Antibody Changes Against a PhoU Domain Protein, One Mutant at a Time

The target is a PhoU domain-containing protein from a Candidatus Bathyarchaeota archaeon, and the sequence used may be only one domain of it. PhoU proteins are best known for helping bacteria regulate phosphate uptake. The binder is an antibody Fv, a heavy and a light variable domain. All structures and outcomes here were computed by a prediction model; none was measured.

Target sequence: MSRIIDSGLEELSVTLHKMGELAYRIVLSAISECIQNRQAYNEVRKMADALVLMADNIEDKAFELIARFQPVASDLRTIKSYMKIAYDFVRFGRYALDN

Starting design, heavy chain then light chain: VH: QVQLQQSGPGLVKPSGTLSLTCAVSGASISDGLFWSWVRQSPGRGLEWIGGIYNLRSTYYSPSLKSRVTMSVDQPKNQFSLHLTSVTAADTAVYYCARVEFTGVYWGQGTLVTVSS VL: DIQLTQSPSSLSVSVGDRVTITCRASQAISIWLAWYQQKPGKAPKLLLYAAAIRASGVPSRFSGSGSGTDFTLTISSLQPEDFATYYCQHTGLVQFFGGGTKVEIK

Numbering runs sequentially along each chain, so it does not follow antibody conventions. The target site is helical and falls in two stretches, S7 to R25 and Q39 to N57. It mixes greasy residues (V14, L22, M47, L53, M54) with charged ones (E10, E21, E43, K18, R25, K46). In the starting design, the heavy chain mostly met the first stretch, while the light chain reached both. Each mutant below was built on the template, meaning the best design so far.

1. The first mutant combined heavy Y53→F in CDR-H2 with light S56→N in CDR-L2. Heavy Y53 packed against target E10 and V14 and hydrogen-bonded to S13 and H17; light S56 only grazed R25. Predicted affinity stayed about level, so the template was kept. F53 held its packing but lost both hydrogen bonds, since phenylalanine has no hydroxyl. New light-chain hydrogen bonds to R25, from Y49 and the backbone of R54, may have compensated.

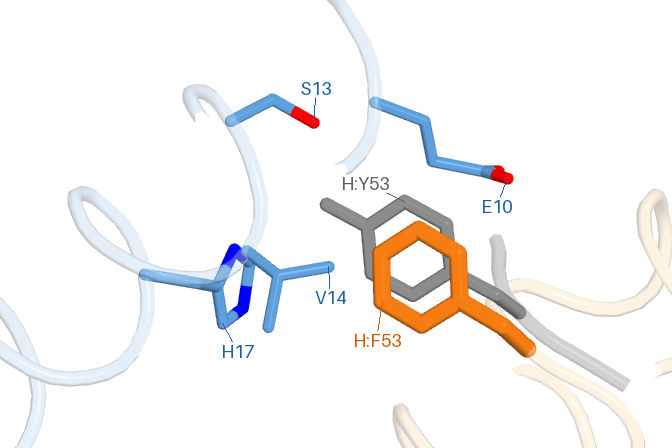
Close-up of heavy Y53→F, with the old side chain in gray, the new one in orange and target residues E10, S13, V14 and H17 in blue. Throughout, dashed lines are the polar contacts of just the one model drawn; the text goes by what most predictions agree on, which may be fewer bonds.

2. Next came heavy S57→D in CDR-H2 and heavy E100→N in CDR-H3. S57 hydrogen-bonded to target E10, and E100 sat near E21, a pairing of like charges. The mutant scored far below the template, which was kept. The model could not place it with confidence, so there were no new contacts to read. One plausible cause is repulsion between D57 and E10, though the two changes were not separated.

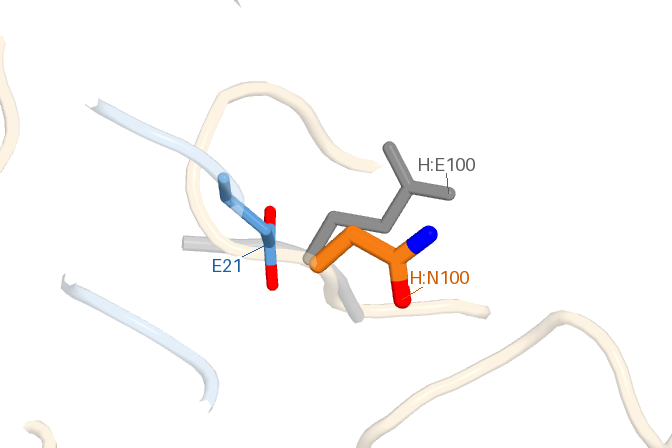
Close-up of heavy E100→N, laid onto the earlier design's pose, with target residue E21.

3. This mutant paired heavy E100→D with light S30→K in CDR-L1. E100 lay near target E21, as before, and light S30 just brushed N57. Predicted affinity barely moved, and the template stayed. D100 kept the same like-charge closeness to E21, while K30 formed a salt bridge with target D60. Light I31 lost its packing on A50, which may have offset that gain.

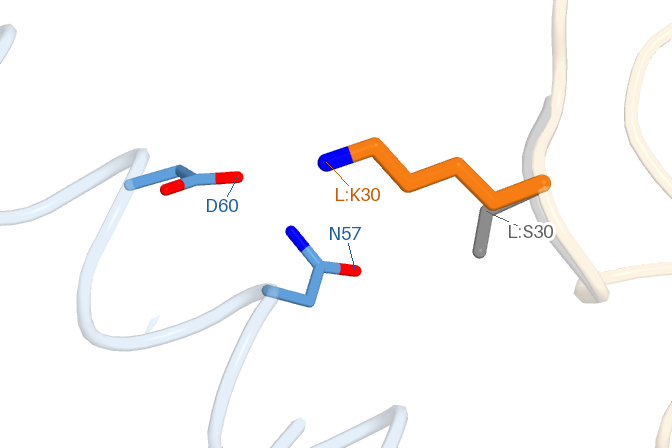
Close-up of light S30→K with target residues N57 and D60.

4. Heavy E100→D returned, now with light S30→H and light I53→Q in CDR-L2. Light I53 packed on target L22, K46 and M47; E100 and S30 had the contacts just described. The combination is expected to reduce affinity greatly, and the template was kept. No trustworthy pose emerged. E100→D had been tolerated in mutant 3, so suspicion falls on the light-chain changes, perhaps because glutamine is too polar for I53's greasy surroundings.

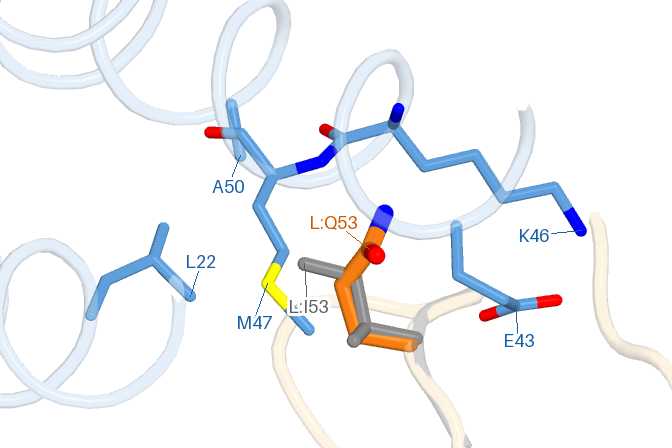
Close-up of light I53→Q, laid onto the earlier design's pose, with target residues L22, E43, K46, M47 and A50.

5. Here heavy T102→S in CDR-H3 was joined by light T91→D in CDR-L3. T102 packed on target E21 and R25, hydrogen-bonded to R25, and made a backbone hydrogen bond to E21; light T91 made a backbone hydrogen bond to K18. Predicted affinity increased, and this mutant became the template, carrying S102 and D91 forward. S102 merely grazed E21, while D91 kept the backbone bond to K18. Light S30 now packed on N57, but several heavy-chain contacts were lost, so the contacts do not explain the gain.

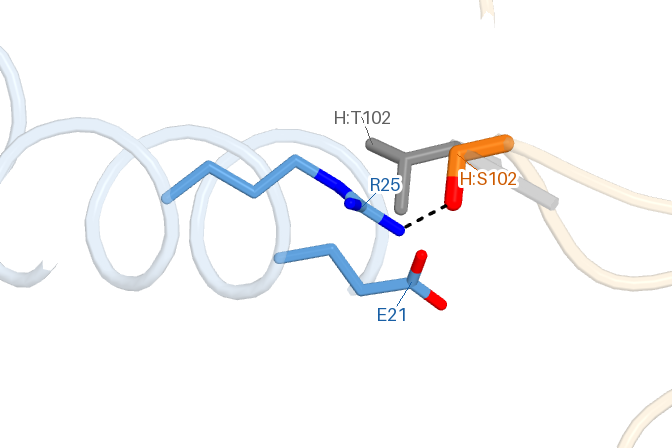
Close-up of heavy T102→S with target residues E21 and R25.

6. Three changes came together: heavy L33→D in CDR-H1, light I31→T in CDR-L1 and light I53→V. L33 packed on target H17, I31 on A50, L53 and M54, and I53, in this template, on M47 alone. The mutant is predicted to impair binding severely, so the template stood. Again the pose was too uncertain to interpret. Swapping greasy side chains for an acid and a polar threonine probably hurt, but the share of each change is unknown.

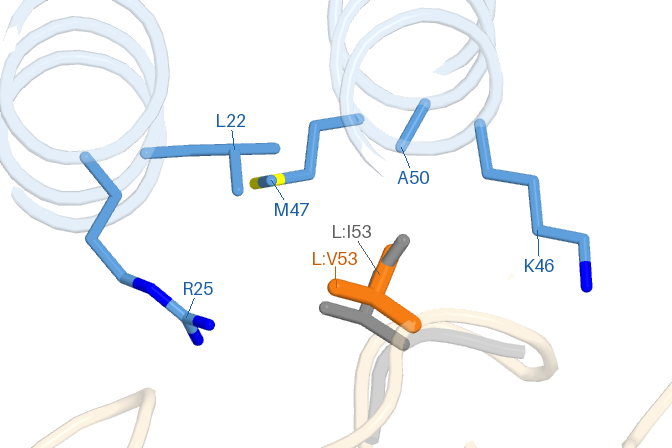
Close-up of light I53→V with target residues L22, R25, K46, M47 and A50.

7. Heavy L33→R was tried with light L93→Y in CDR-L3. L33 packed on target H17, and L93 on E10, E11 and V14. Predicted affinity decreased sharply; the template did not change. This time the contacts could be read: R33 hydrogen-bonded to H17, and Y93 packed on E11 and V14 while its side chain hydrogen-bonded to the backbone of E11. The new bonds evidently did not compensate, possibly because a charged arginine replaced a greasy contact.

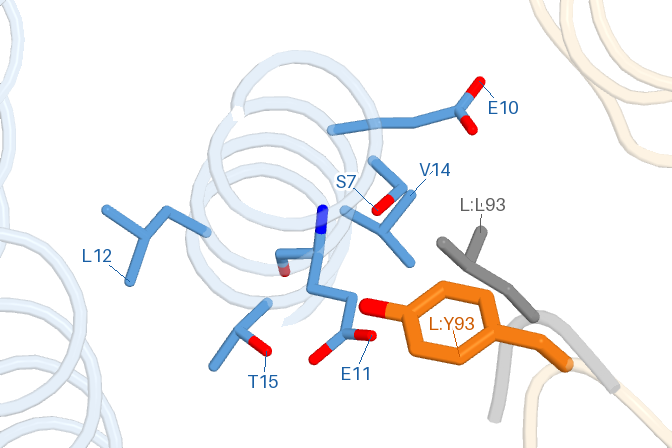
Close-up of light L93→Y with target residues S7, E10, E11, L12, V14 and T15.

8. Two neighbors in CDR-H3 became acidic: heavy F101→D and heavy S102→D. F101 packed on target K18 and M54, and S102 grazed E21. The mutant scored level with the template, which was retained. D101 still touched K18 but gave up M54 and sat close to E21, a like charge. D102 formed a salt bridge with R25, an attraction that may have balanced those costs.

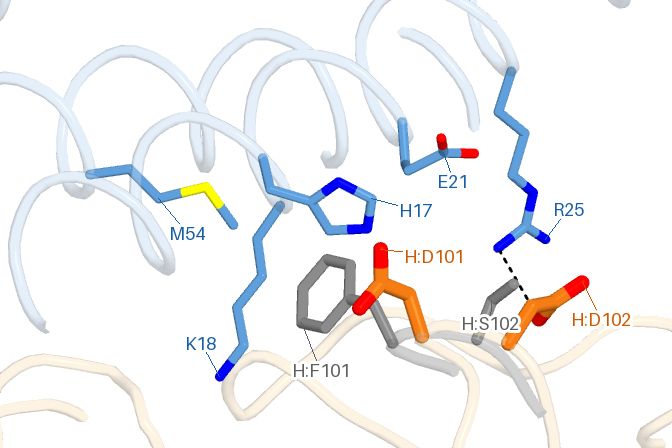
Close-up of heavy F101→D and S102→D with target residues H17, K18, E21, R25 and M54.

9. The changes were heavy L33→Y, light I31→M and light A50→P in CDR-L2. L33 packed on target H17, light I31 on the target's A50, L53 and M54, and the binder's own A50 grazed M54. No real shift in predicted affinity followed, and the template remained. Y33 packed on V14 as well as H17, M31 kept L53 and M54, and P50 packed on M54. All three replacements can make nonpolar contacts, which may be why they were tolerated.

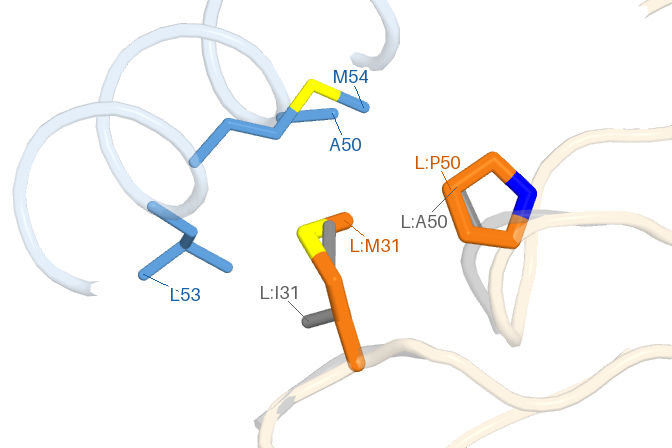
Close-up of light I31→M and A50→P with target residues A50, L53 and M54.

10. Heavy L33→V, light S30→E and light I53→F formed the next mutant. L33 packed on target H17, S30 on N57 and I53 on M47. It is expected to reduce affinity by a wide margin, and the template was kept. V33 lost steady contact with the target, and E30 gained a hydrogen bond to N57. F53 packed more broadly, on L22, K46, M47 and A50, yet light I31 lost A50 and L53; the bulkier ring may have disturbed its surroundings.

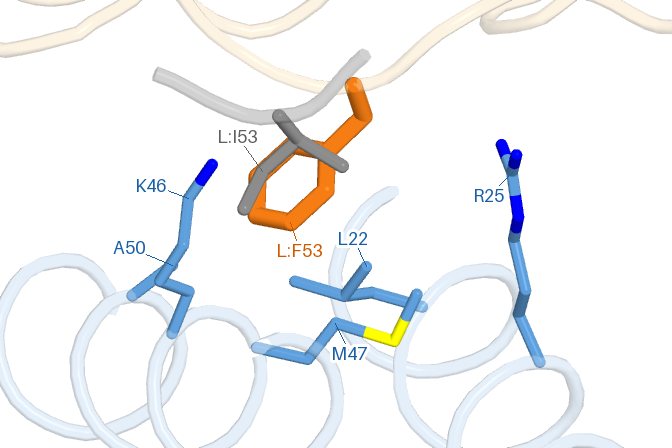
Close-up of light I53→F with target residues L22, R25, K46, M47 and A50.

11. Heavy N54→K in CDR-H2 and heavy V99→D in CDR-H3 were then combined. Neither original residue had steady contact with the target. Predicted affinity was nearly unchanged, leaving the template in place. Neither replacement gained a steady contact either, which fits the flat result. Small shifts occurred elsewhere: heavy Y53 regained its hydrogen bond to S13, while F101 lost M54.

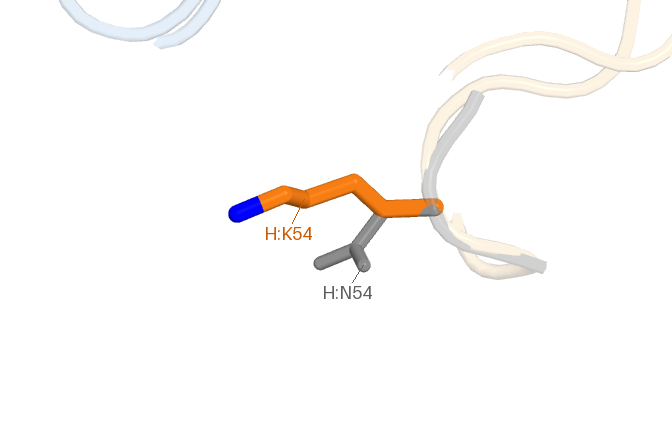
Close-up of heavy N54→K, with no target residue close enough to be drawn.

12. This mutant held heavy Y59→F in CDR-H2 and heavy S102→N. Y59 packed on target E10 and hydrogen-bonded to it; S102 grazed E21. It scored below the template, which was kept. F59 still packed on E10 but, without a hydroxyl, lost the hydrogen bond, a likely cost. N102 grazed R25 instead of E21, and its part in the decline cannot be separated.

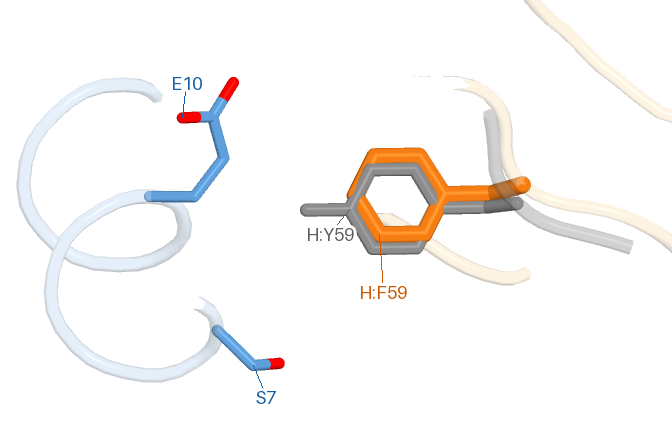
Close-up of heavy Y59→F with target residues S7 and E10.

13. Heavy S102→N appeared again, now with light D91→Q. S102 grazed target E21, and D91 made its backbone hydrogen bond to K18. Predicted affinity decreased, so the template held. Q91 kept that backbone bond, N102 again grazed R25, and light L93 lost its packing on V14. The contacts give no clear reason, although S102→N had now been present in two weaker mutants.

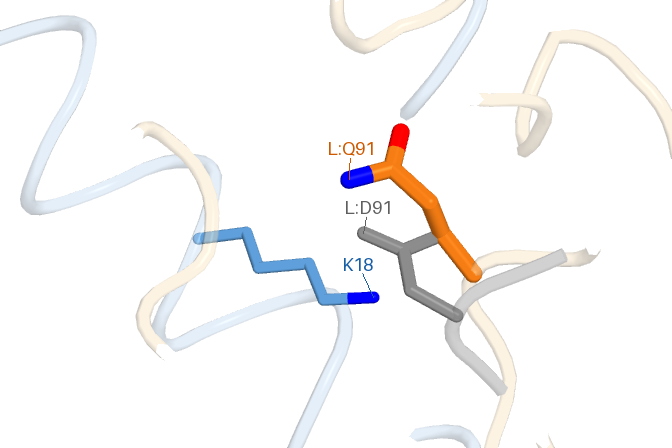
Close-up of light D91→Q with target residue K18.

14. Three light-chain changes were grouped: W32→F in CDR-L1, with D91→G and G92→S in CDR-L3. W32 packed on target T15, K18 and M54 and hydrogen-bonded to N57; D91 had its backbone bond to K18; G92 had no steady contact. The mutant is predicted to improve binding and became the template, with F32, G91 and S92. F32 packed on T15, M54 and N57, G91 kept the backbone bond, and S92 brushed E11, V14 and K18. A smaller aromatic ring may suit this spot, but no single change can be credited.

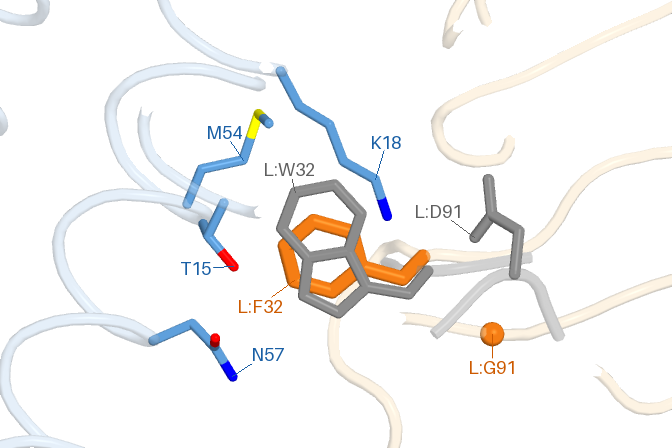
Close-up of light W32→F and D91→G with target residues T15, K18, M54 and N57.

15. Heavy L55→G in CDR-H2 was paired with light G91→D, restoring the earlier aspartate. L55 had no steady contact with the target, and G91 offered only its backbone bond to K18. Predicted affinity increased again, and both changes entered the template. G55 still touched nothing steadily. D91 kept the backbone bond and added a salt bridge to K18, a favorable pairing of opposite charges that probably helped, though the effect of L55→G was not isolated.

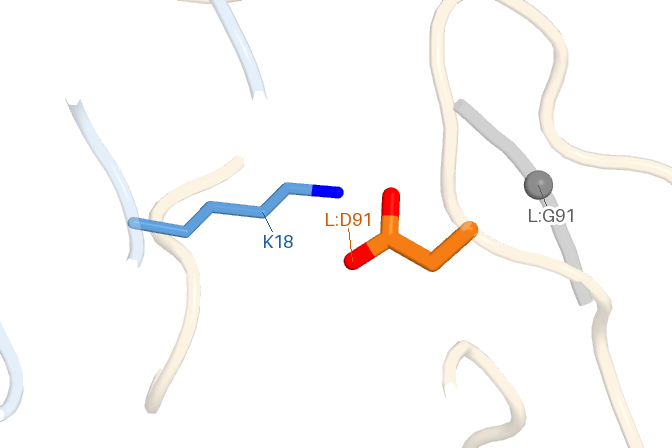
Close-up of light G91→D with target residue K18.

Mutant 15 was the best design overall, with predicted affinity far above the start. It differs from the starting design by heavy L55→G and T102→S and light W32→F, T91→D and G92→S.

Final design, heavy chain then light chain: VH: QVQLQQSGPGLVKPSGTLSLTCAVSGASISDGLFWSWVRQSPGRGLEWIGGIYNGRSTYYSPSLKSRVTMSVDQPKNQFSLHLTSVTAADTAVYYCARVEFSGVYWGQGTLVTVSS VL: DIQLTQSPSSLSVSVGDRVTITCRASQAISIFLAWYQQKPGKAPKLLLYAAAIRASGVPSRFSGSGSGTDFTLTISSLQPEDFATYYCQHDSLVQFFGGGTKVEIK

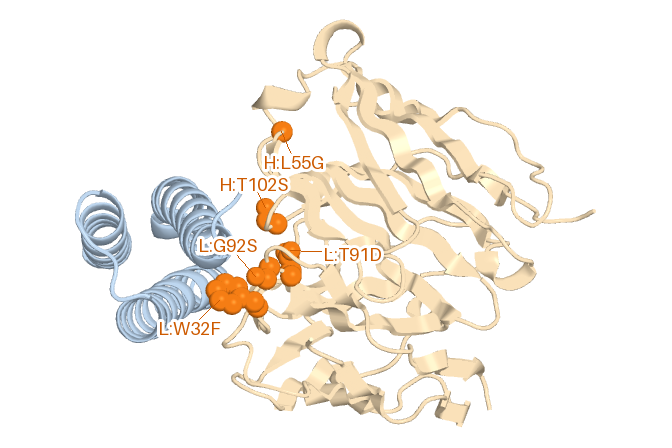
The whole final complex, with the target in pale blue, the binder in pale orange and the side chains that differ from the start as orange spheres.

What this target wants from a binder

The predictions favor a greasy light-chain center. I31 packs on target A50, L53 and M54, and methionine was tolerated there. I53 covers L22, K46 and M47; glutamine, valine and phenylalanine there all came in much weaker mutants, though never alone. An aromatic belongs at light 32, where phenylalanine appeared in the better design.

On the heavy chain, position 33 favors leucine, with tyrosine tolerated, beside H17; aspartate, arginine and valine all accompanied large losses. Y53 and Y59 provide aromatic packing near E10 and V14. The hydroxyl of Y53 seemed dispensable, while that of Y59 may matter. At 57, a small polar serine suits E10, and an added acid is best avoided.

Charge should be matched locally. Light D91 can pair with K18 and light R54 with E43. At heavy 102, serine is favored over asparagine, while aspartate, which can reach R25, held level when tested alongside F101→D. Because most changes were tested together, these remain preferences of the model rather than established rules.